The binder covers a mostly helical surface of a chemoreceptor zinc-binding domain-containing protein from Nitrospira, made up of stretches near both ends of the target sequence and an adjoining loop. It is a 72-residue minibinder that meets this surface with its first two helices. Every structure here is predicted, and every binding outcome is computed from those models rather than measured.

Target sequence: MSNIIEQIDKAIGAHGAWKVKLRQNIDGTLALVPAEVGVDNRCEFGKWLYSLAGTPAASDPYYKEILELHKAFHKVAATVVTKVQSGDKPGAEASIGLKGDYTAASSKLTAKMMEWKRTAPKAA

Starting binder: VYSELAQKKARAQLPVFEEAAEEQKKEGASPESEVVKNYARILKMFLEHSVRNPELRARLKKEYDFFKKILQ

Each variant is compared with the parent sequence, meaning the best design up to that point. Mutations are always in the binder.

## Variant 1: position 45

Changing methionine 45 to tryptophan makes predicted affinity fall. Met45, in helix 2, lies against the target's Met114, Glu115 and Arg118. The variant cannot be placed reliably on the target, perhaps because the rigid indole is too bulky for this spot.

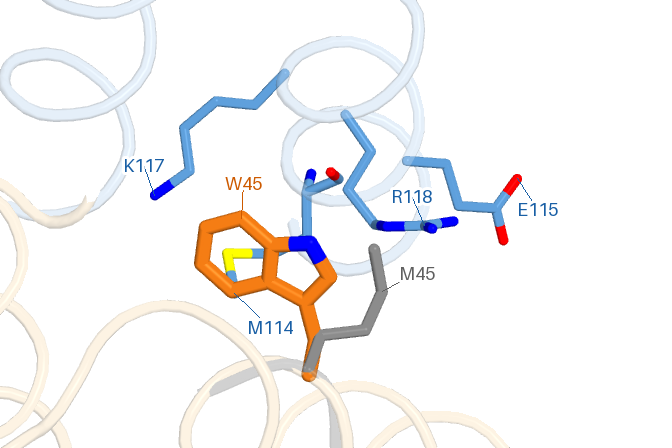
Methionine 45 (gray) to tryptophan (orange), overlaid on the parent's pose near target Met114, Glu115 and Arg118 (blue). Throughout, dashed lines are the polar contacts of just the one model drawn; a bond that most other predictions lack is treated as absent in the text.

## Variant 2: positions 35 and 38

With valine 35 to glutamate and asparagine 38 to glutamate, predicted affinity falls sharply. In helix 2 of the parent, Val35 touches target Thr103 and Ala104, while Asn38 hydrogen-bonds to target Ser107. No dependable binding mode remains. Burying charges against these neutral residues is probably costly, though neither mutation can be blamed individually.

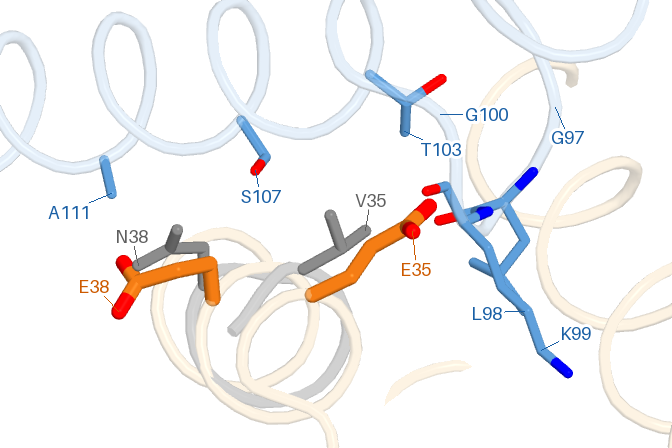
Valine 35 and asparagine 38 to glutamate, overlaid on the parent's pose near target Thr103, Ser107 and Ala111.

## Variant 3: positions 19 and 39

Glutamate 19 to alanine plus tyrosine 39 to valine brings a large fall in predicted affinity. Glu19, in helix 1, forms salt bridges with target Lys19 and Arg23, and Tyr39, in helix 2, rests on target Ser107. Alanine cannot pair with those charges and valine lacks the ring's reach, so either could explain why the modelled complex becomes uncertain.

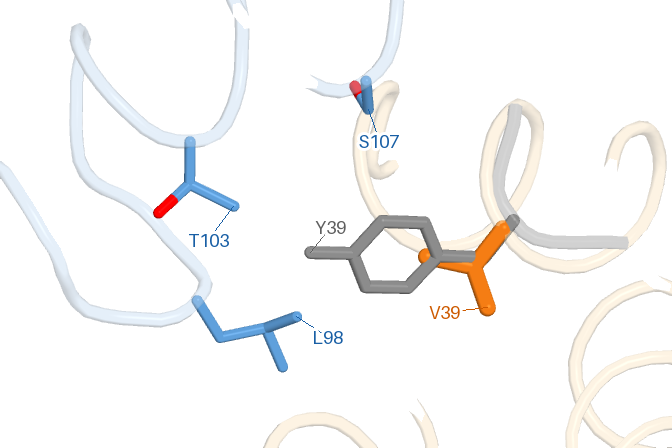
Tyrosine 39 to valine, overlaid on the parent's pose near target Leu98, Thr103 and Ser107.

## Variant 4: positions 27 and 39

Here glutamate 27 to asparagine accompanies tyrosine 39 to serine, and predicted affinity falls steeply. Glu27, in helix 1, pairs with Lys99 in the target's loop. Both that negative charge and the aromatic ring are removed, and without a trustworthy model their effects remain entangled.

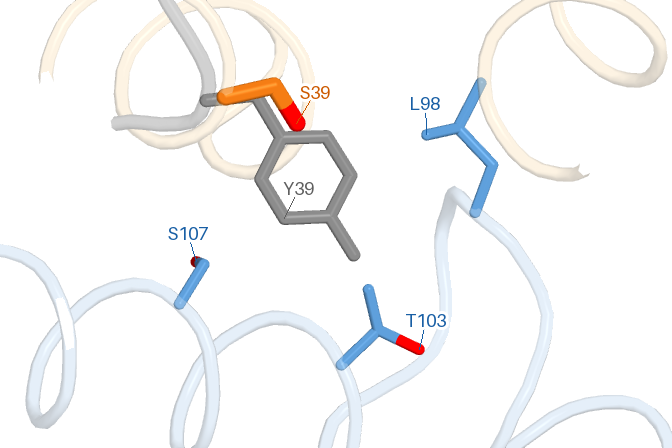
Tyrosine 39 to serine, overlaid on the parent's pose near target Leu98, Thr103 and Ser107.

## Variant 5: position 38

Asparagine 38 to leucine, alone, makes predicted affinity fall a long way. Asn38 fits against target Ser107 and Ala111, whereas the leucine variant has no clear placement. Leucine is similar in size but nonpolar, which suggests that the hydrogen bond to Ser107 matters.

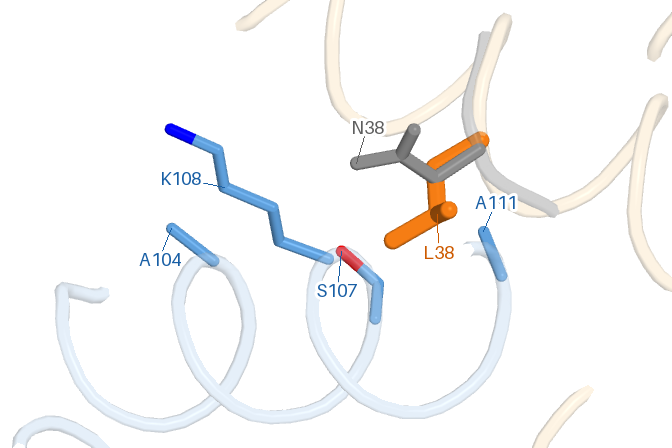
Asparagine 38 to leucine, overlaid on the parent's pose near target Ser107 and Ala111.

## Variant 6: position 2

After mutating tyrosine 2 to lysine, predicted affinity falls sharply. Tyr2 covers target Ile5 and Glu6 from the start of helix 1. Lysine could in principle pair with that glutamate, but no convincing complex emerges, so the ring's broad surface may be what counts in this parent.

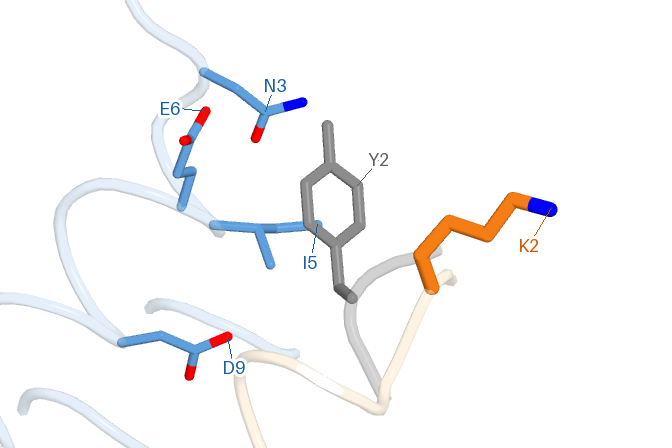
Tyrosine 2 to lysine, overlaid on the parent's pose near target Ile5 and Glu6.

## Variant 7: positions 24 and 39

Combining glutamine 24 to alanine with tyrosine 39 to asparagine gives a large fall in predicted affinity. The parent's Gln24, in helix 1, touches target Leu98, and Tyr39 meets target Ser107. Both side chains shrink, and the variant's position is too uncertain to show which contacts survive.

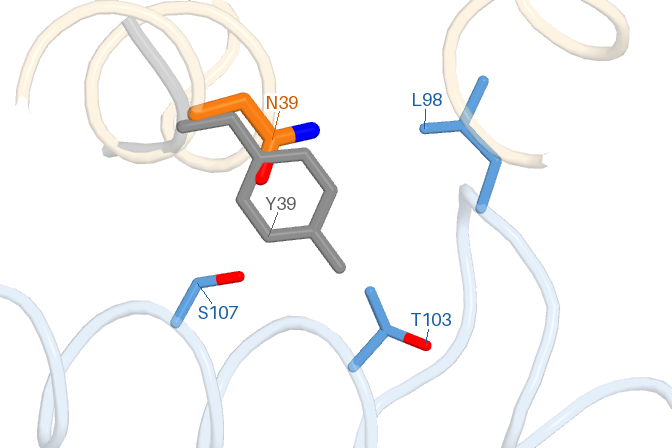
Tyrosine 39 to asparagine, with target Leu98, Thr103 and Ser107.

## Variant 8: positions 1 and 13

With valine 1 to glutamine and glutamine 13 to leucine, predicted affinity rises sharply. Position 1 has no lasting target contact in either form. Gln13, in helix 1, touches target Ile12 and hydrogen-bonds to its backbone; leucine gives up the bond but keeps the packing. A better hydrophobic match is the likely explanation, although the mutations are not tested separately. Both enter the parent sequence.

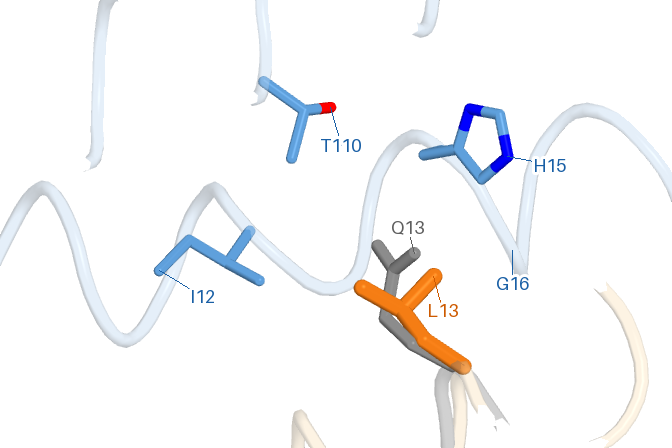
Glutamine 13 to leucine, with target Ile12, His15, Gly16 and Thr110.

## Variant 9: position 38

Asparagine 38 to threonine makes predicted affinity fall far below the new parent's. The modelled binding mode, which includes Asn38's bond to target Ser107, becomes unreliable. Threonine can hydrogen-bond too, but it is shorter and branched, so reach and geometry seem to matter as well as polarity.

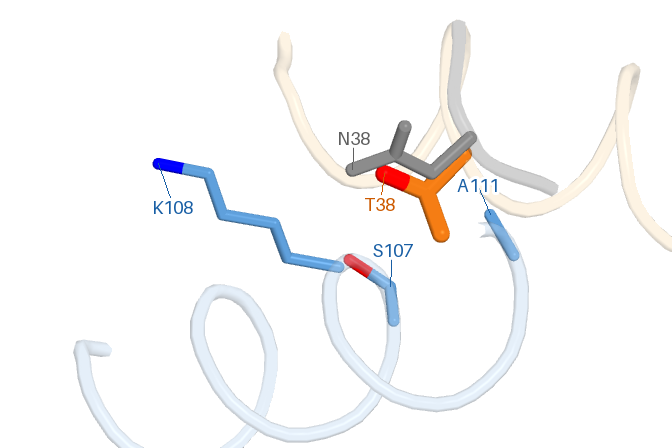
Asparagine 38 to threonine, overlaid on the parent's pose near target Ser107, Lys108 and Ala111.

## Variant 10: positions 5 and 31

Leucine 5 to aspartate comes with proline 31 to aspartate, and predicted affinity falls heavily. Leu5, in helix 1, lies on target Asp9 and Lys10, while Pro31 sits in a loop without a consistent target partner. The variant does not dock convincingly. Repulsion from Asp9 and a disturbed binder loop are both plausible causes.

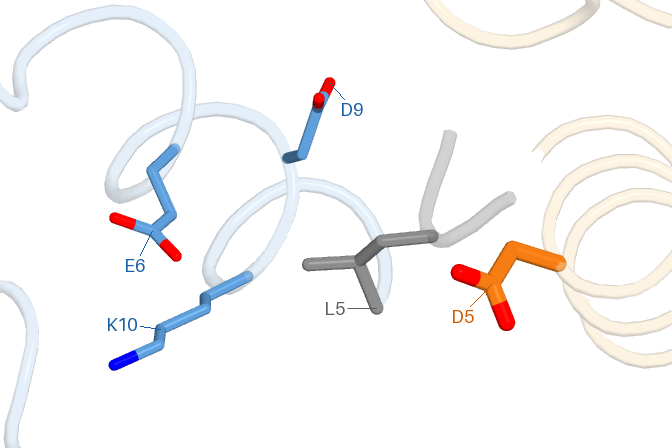
Leucine 5 to aspartate, overlaid on the parent's pose near target Glu6, Asp9 and Lys10.

## Variant 11: position 31

When the only mutation is proline 31 to isoleucine, predicted affinity falls steeply. Isoleucine gains a contact with target Leu98, but binder Glu23 loses its hydrogen bond to that residue's backbone. Binder Glu27 and Met45 also part from target Lys99 and Arg118, respectively. Proline may therefore shape the loop so that both helices sit properly.

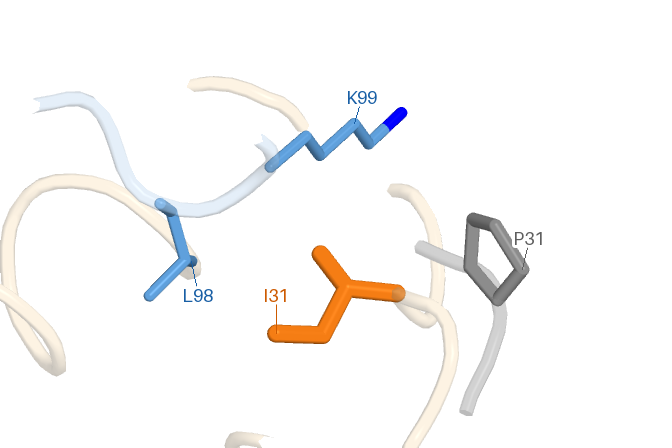
Proline 31 to isoleucine, with target Leu98 and Lys99.

## Variant 12: position 23

Glutamate 23 to proline produces a large fall in predicted affinity. Glu23 touches target Leu98 and bonds to its backbone, and the variant has no well-defined bound position. Proline cannot make that bond and probably distorts helix 1 as well.

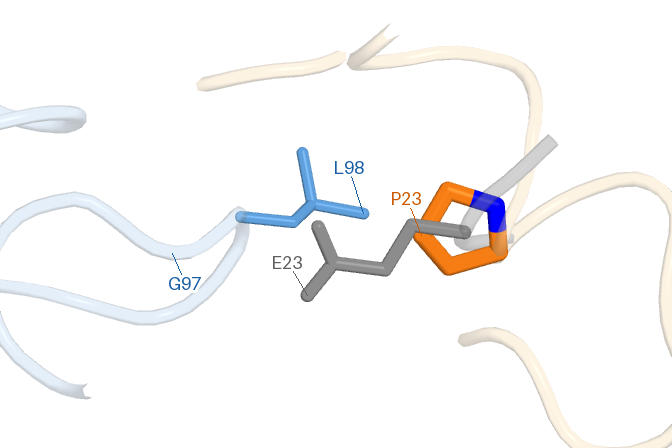
Glutamate 23 to proline, with target Gly97 and Leu98.

## Variant 13: position 39

On changing tyrosine 39 to glutamate, predicted affinity falls sharply. A charge replaces the ring that lies on target Ser107, and the complex is no longer modelled with confidence. This variant isolates position 39 and, consistent with the paired valine, serine and asparagine mutations, suggests a need for aromatic bulk.

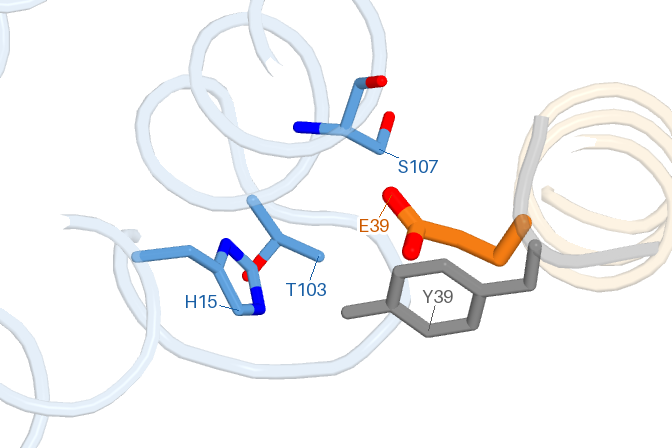
Tyrosine 39 to glutamate, overlaid on the parent's pose near target His15, Thr103 and Ser107.

## Variant 14: positions 9 and 45

Lysine 9 to alanine together with methionine 45 to aspartate makes predicted affinity rise. Lys9, in helix 1, touches target Asp9 and Gly13 and bonds to the backbone of Lys10; alanine instead meets target Ile12. Asp45 keeps the contact with target Met114, drops Glu115 and forms a salt bridge with Arg118.

Elsewhere, binder Leu5 reaches target Glu6 and binder Ala12 reaches target Gly13, while binder His49 loses its hydrogen bond to Arg118. Closer seating of helix 1 and the new charge pair could each contribute. Both mutations are carried forward.

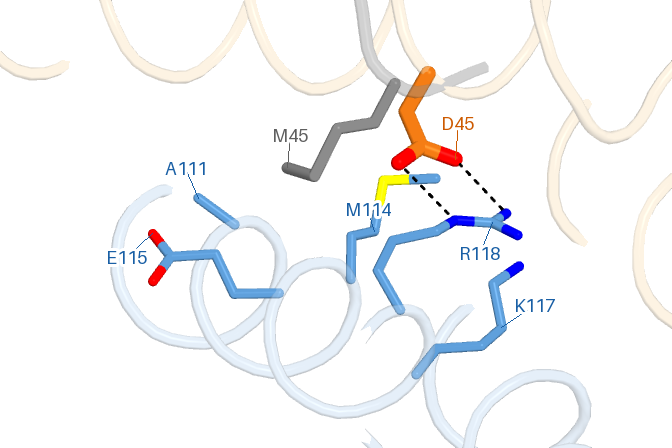
Methionine 45 to aspartate, with target Met114, Glu115 and Arg118.

## Variant 15: position 24

With glutamine 24 to alanine on its own, predicted affinity rises. Alanine only grazes target Leu98, which now gains a contact with binder Val35, so trimming the glutamine may let the target's loop settle against helix 2. This also points to the loss of Tyr39 as the trouble in variant 7, though the parent differs. Ala24 joins the parent sequence.

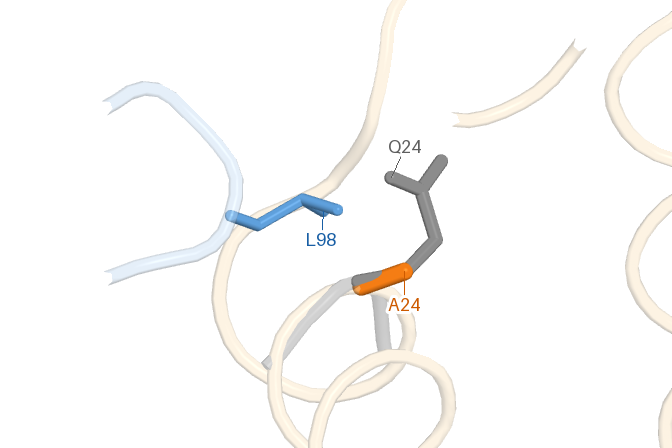
Glutamine 24 to alanine, with target Leu98.

## Variant 16: positions 42 and 46

Isoleucine 42 to valine and phenylalanine 46 to serine, both in helix 2, leave predicted affinity about level. Valine keeps isoleucine's contacts with target Thr110, Ala111 and Met114. Serine retains little of phenylalanine's contact with Met114, while binder Val35 picks up target Ser107, possibly compensating. The parent sequence is retained.

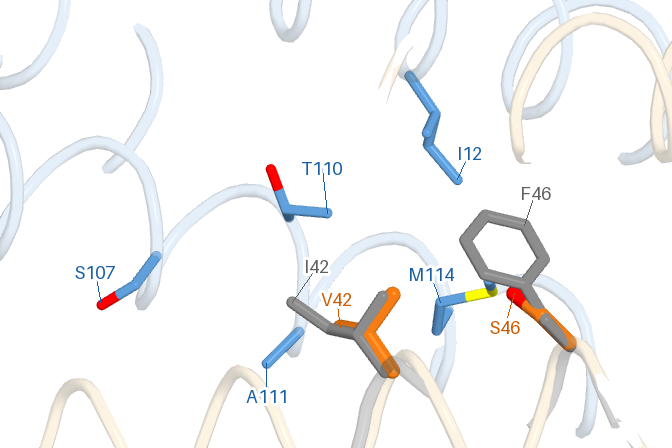
Isoleucine 42 to valine and phenylalanine 46 to serine, with target Thr110, Ala111 and Met114.

## What the predictions favor

Variant 15 ranks best overall, with a confidently modelled interface and predicted affinity far above the start. It carries Gln1, Ala9, Leu13, Ala24 and Asp45.

Final binder: QYSELAQKAARALLPVFEEAAEEAKKEGASPESEVVKNYARILKDFLEHSVRNPELRARLKKEYDFFKKILQ

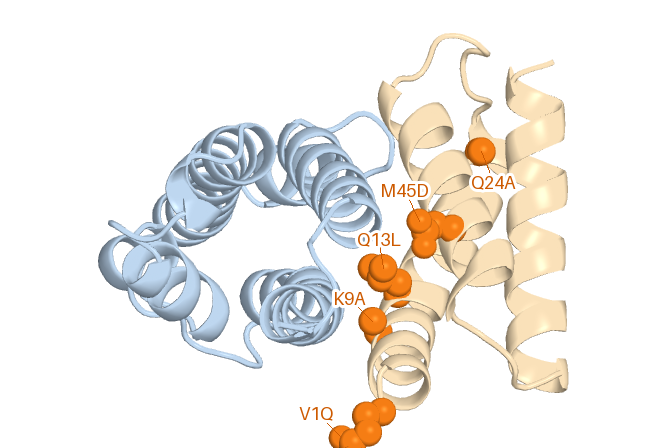
The final complex, with the target pale blue, the binder pale orange and side chains that differ from the start as orange spheres.

Along binder helix 1, the predictions favor nonpolar side chains: Leu5 across target Glu6, Asp9 and Lys10, and Ala9 and Leu13 against target Ile12. Further along, the best design keeps Glu19 paired with target Lys19 and Arg23, and Glu23 bonded to the backbone of target Leu98, with a small residue preferred at 24.

On helix 2, they favor Asn38 and aromatic Tyr39 at target Ser107, flanked by hydrophobic Val35 and Ile42. Aspartate at 45 appears to suit target Arg118, and smaller residues at 42 and 46 are tolerated together.

The predictions argue against replacing Asn38, Tyr39 or the loop's Pro31, and against proline at 23 or tryptophan at 45. Lysine at 2 is also disfavored in the starting design, although Tyr2 is not among the final interface contacts.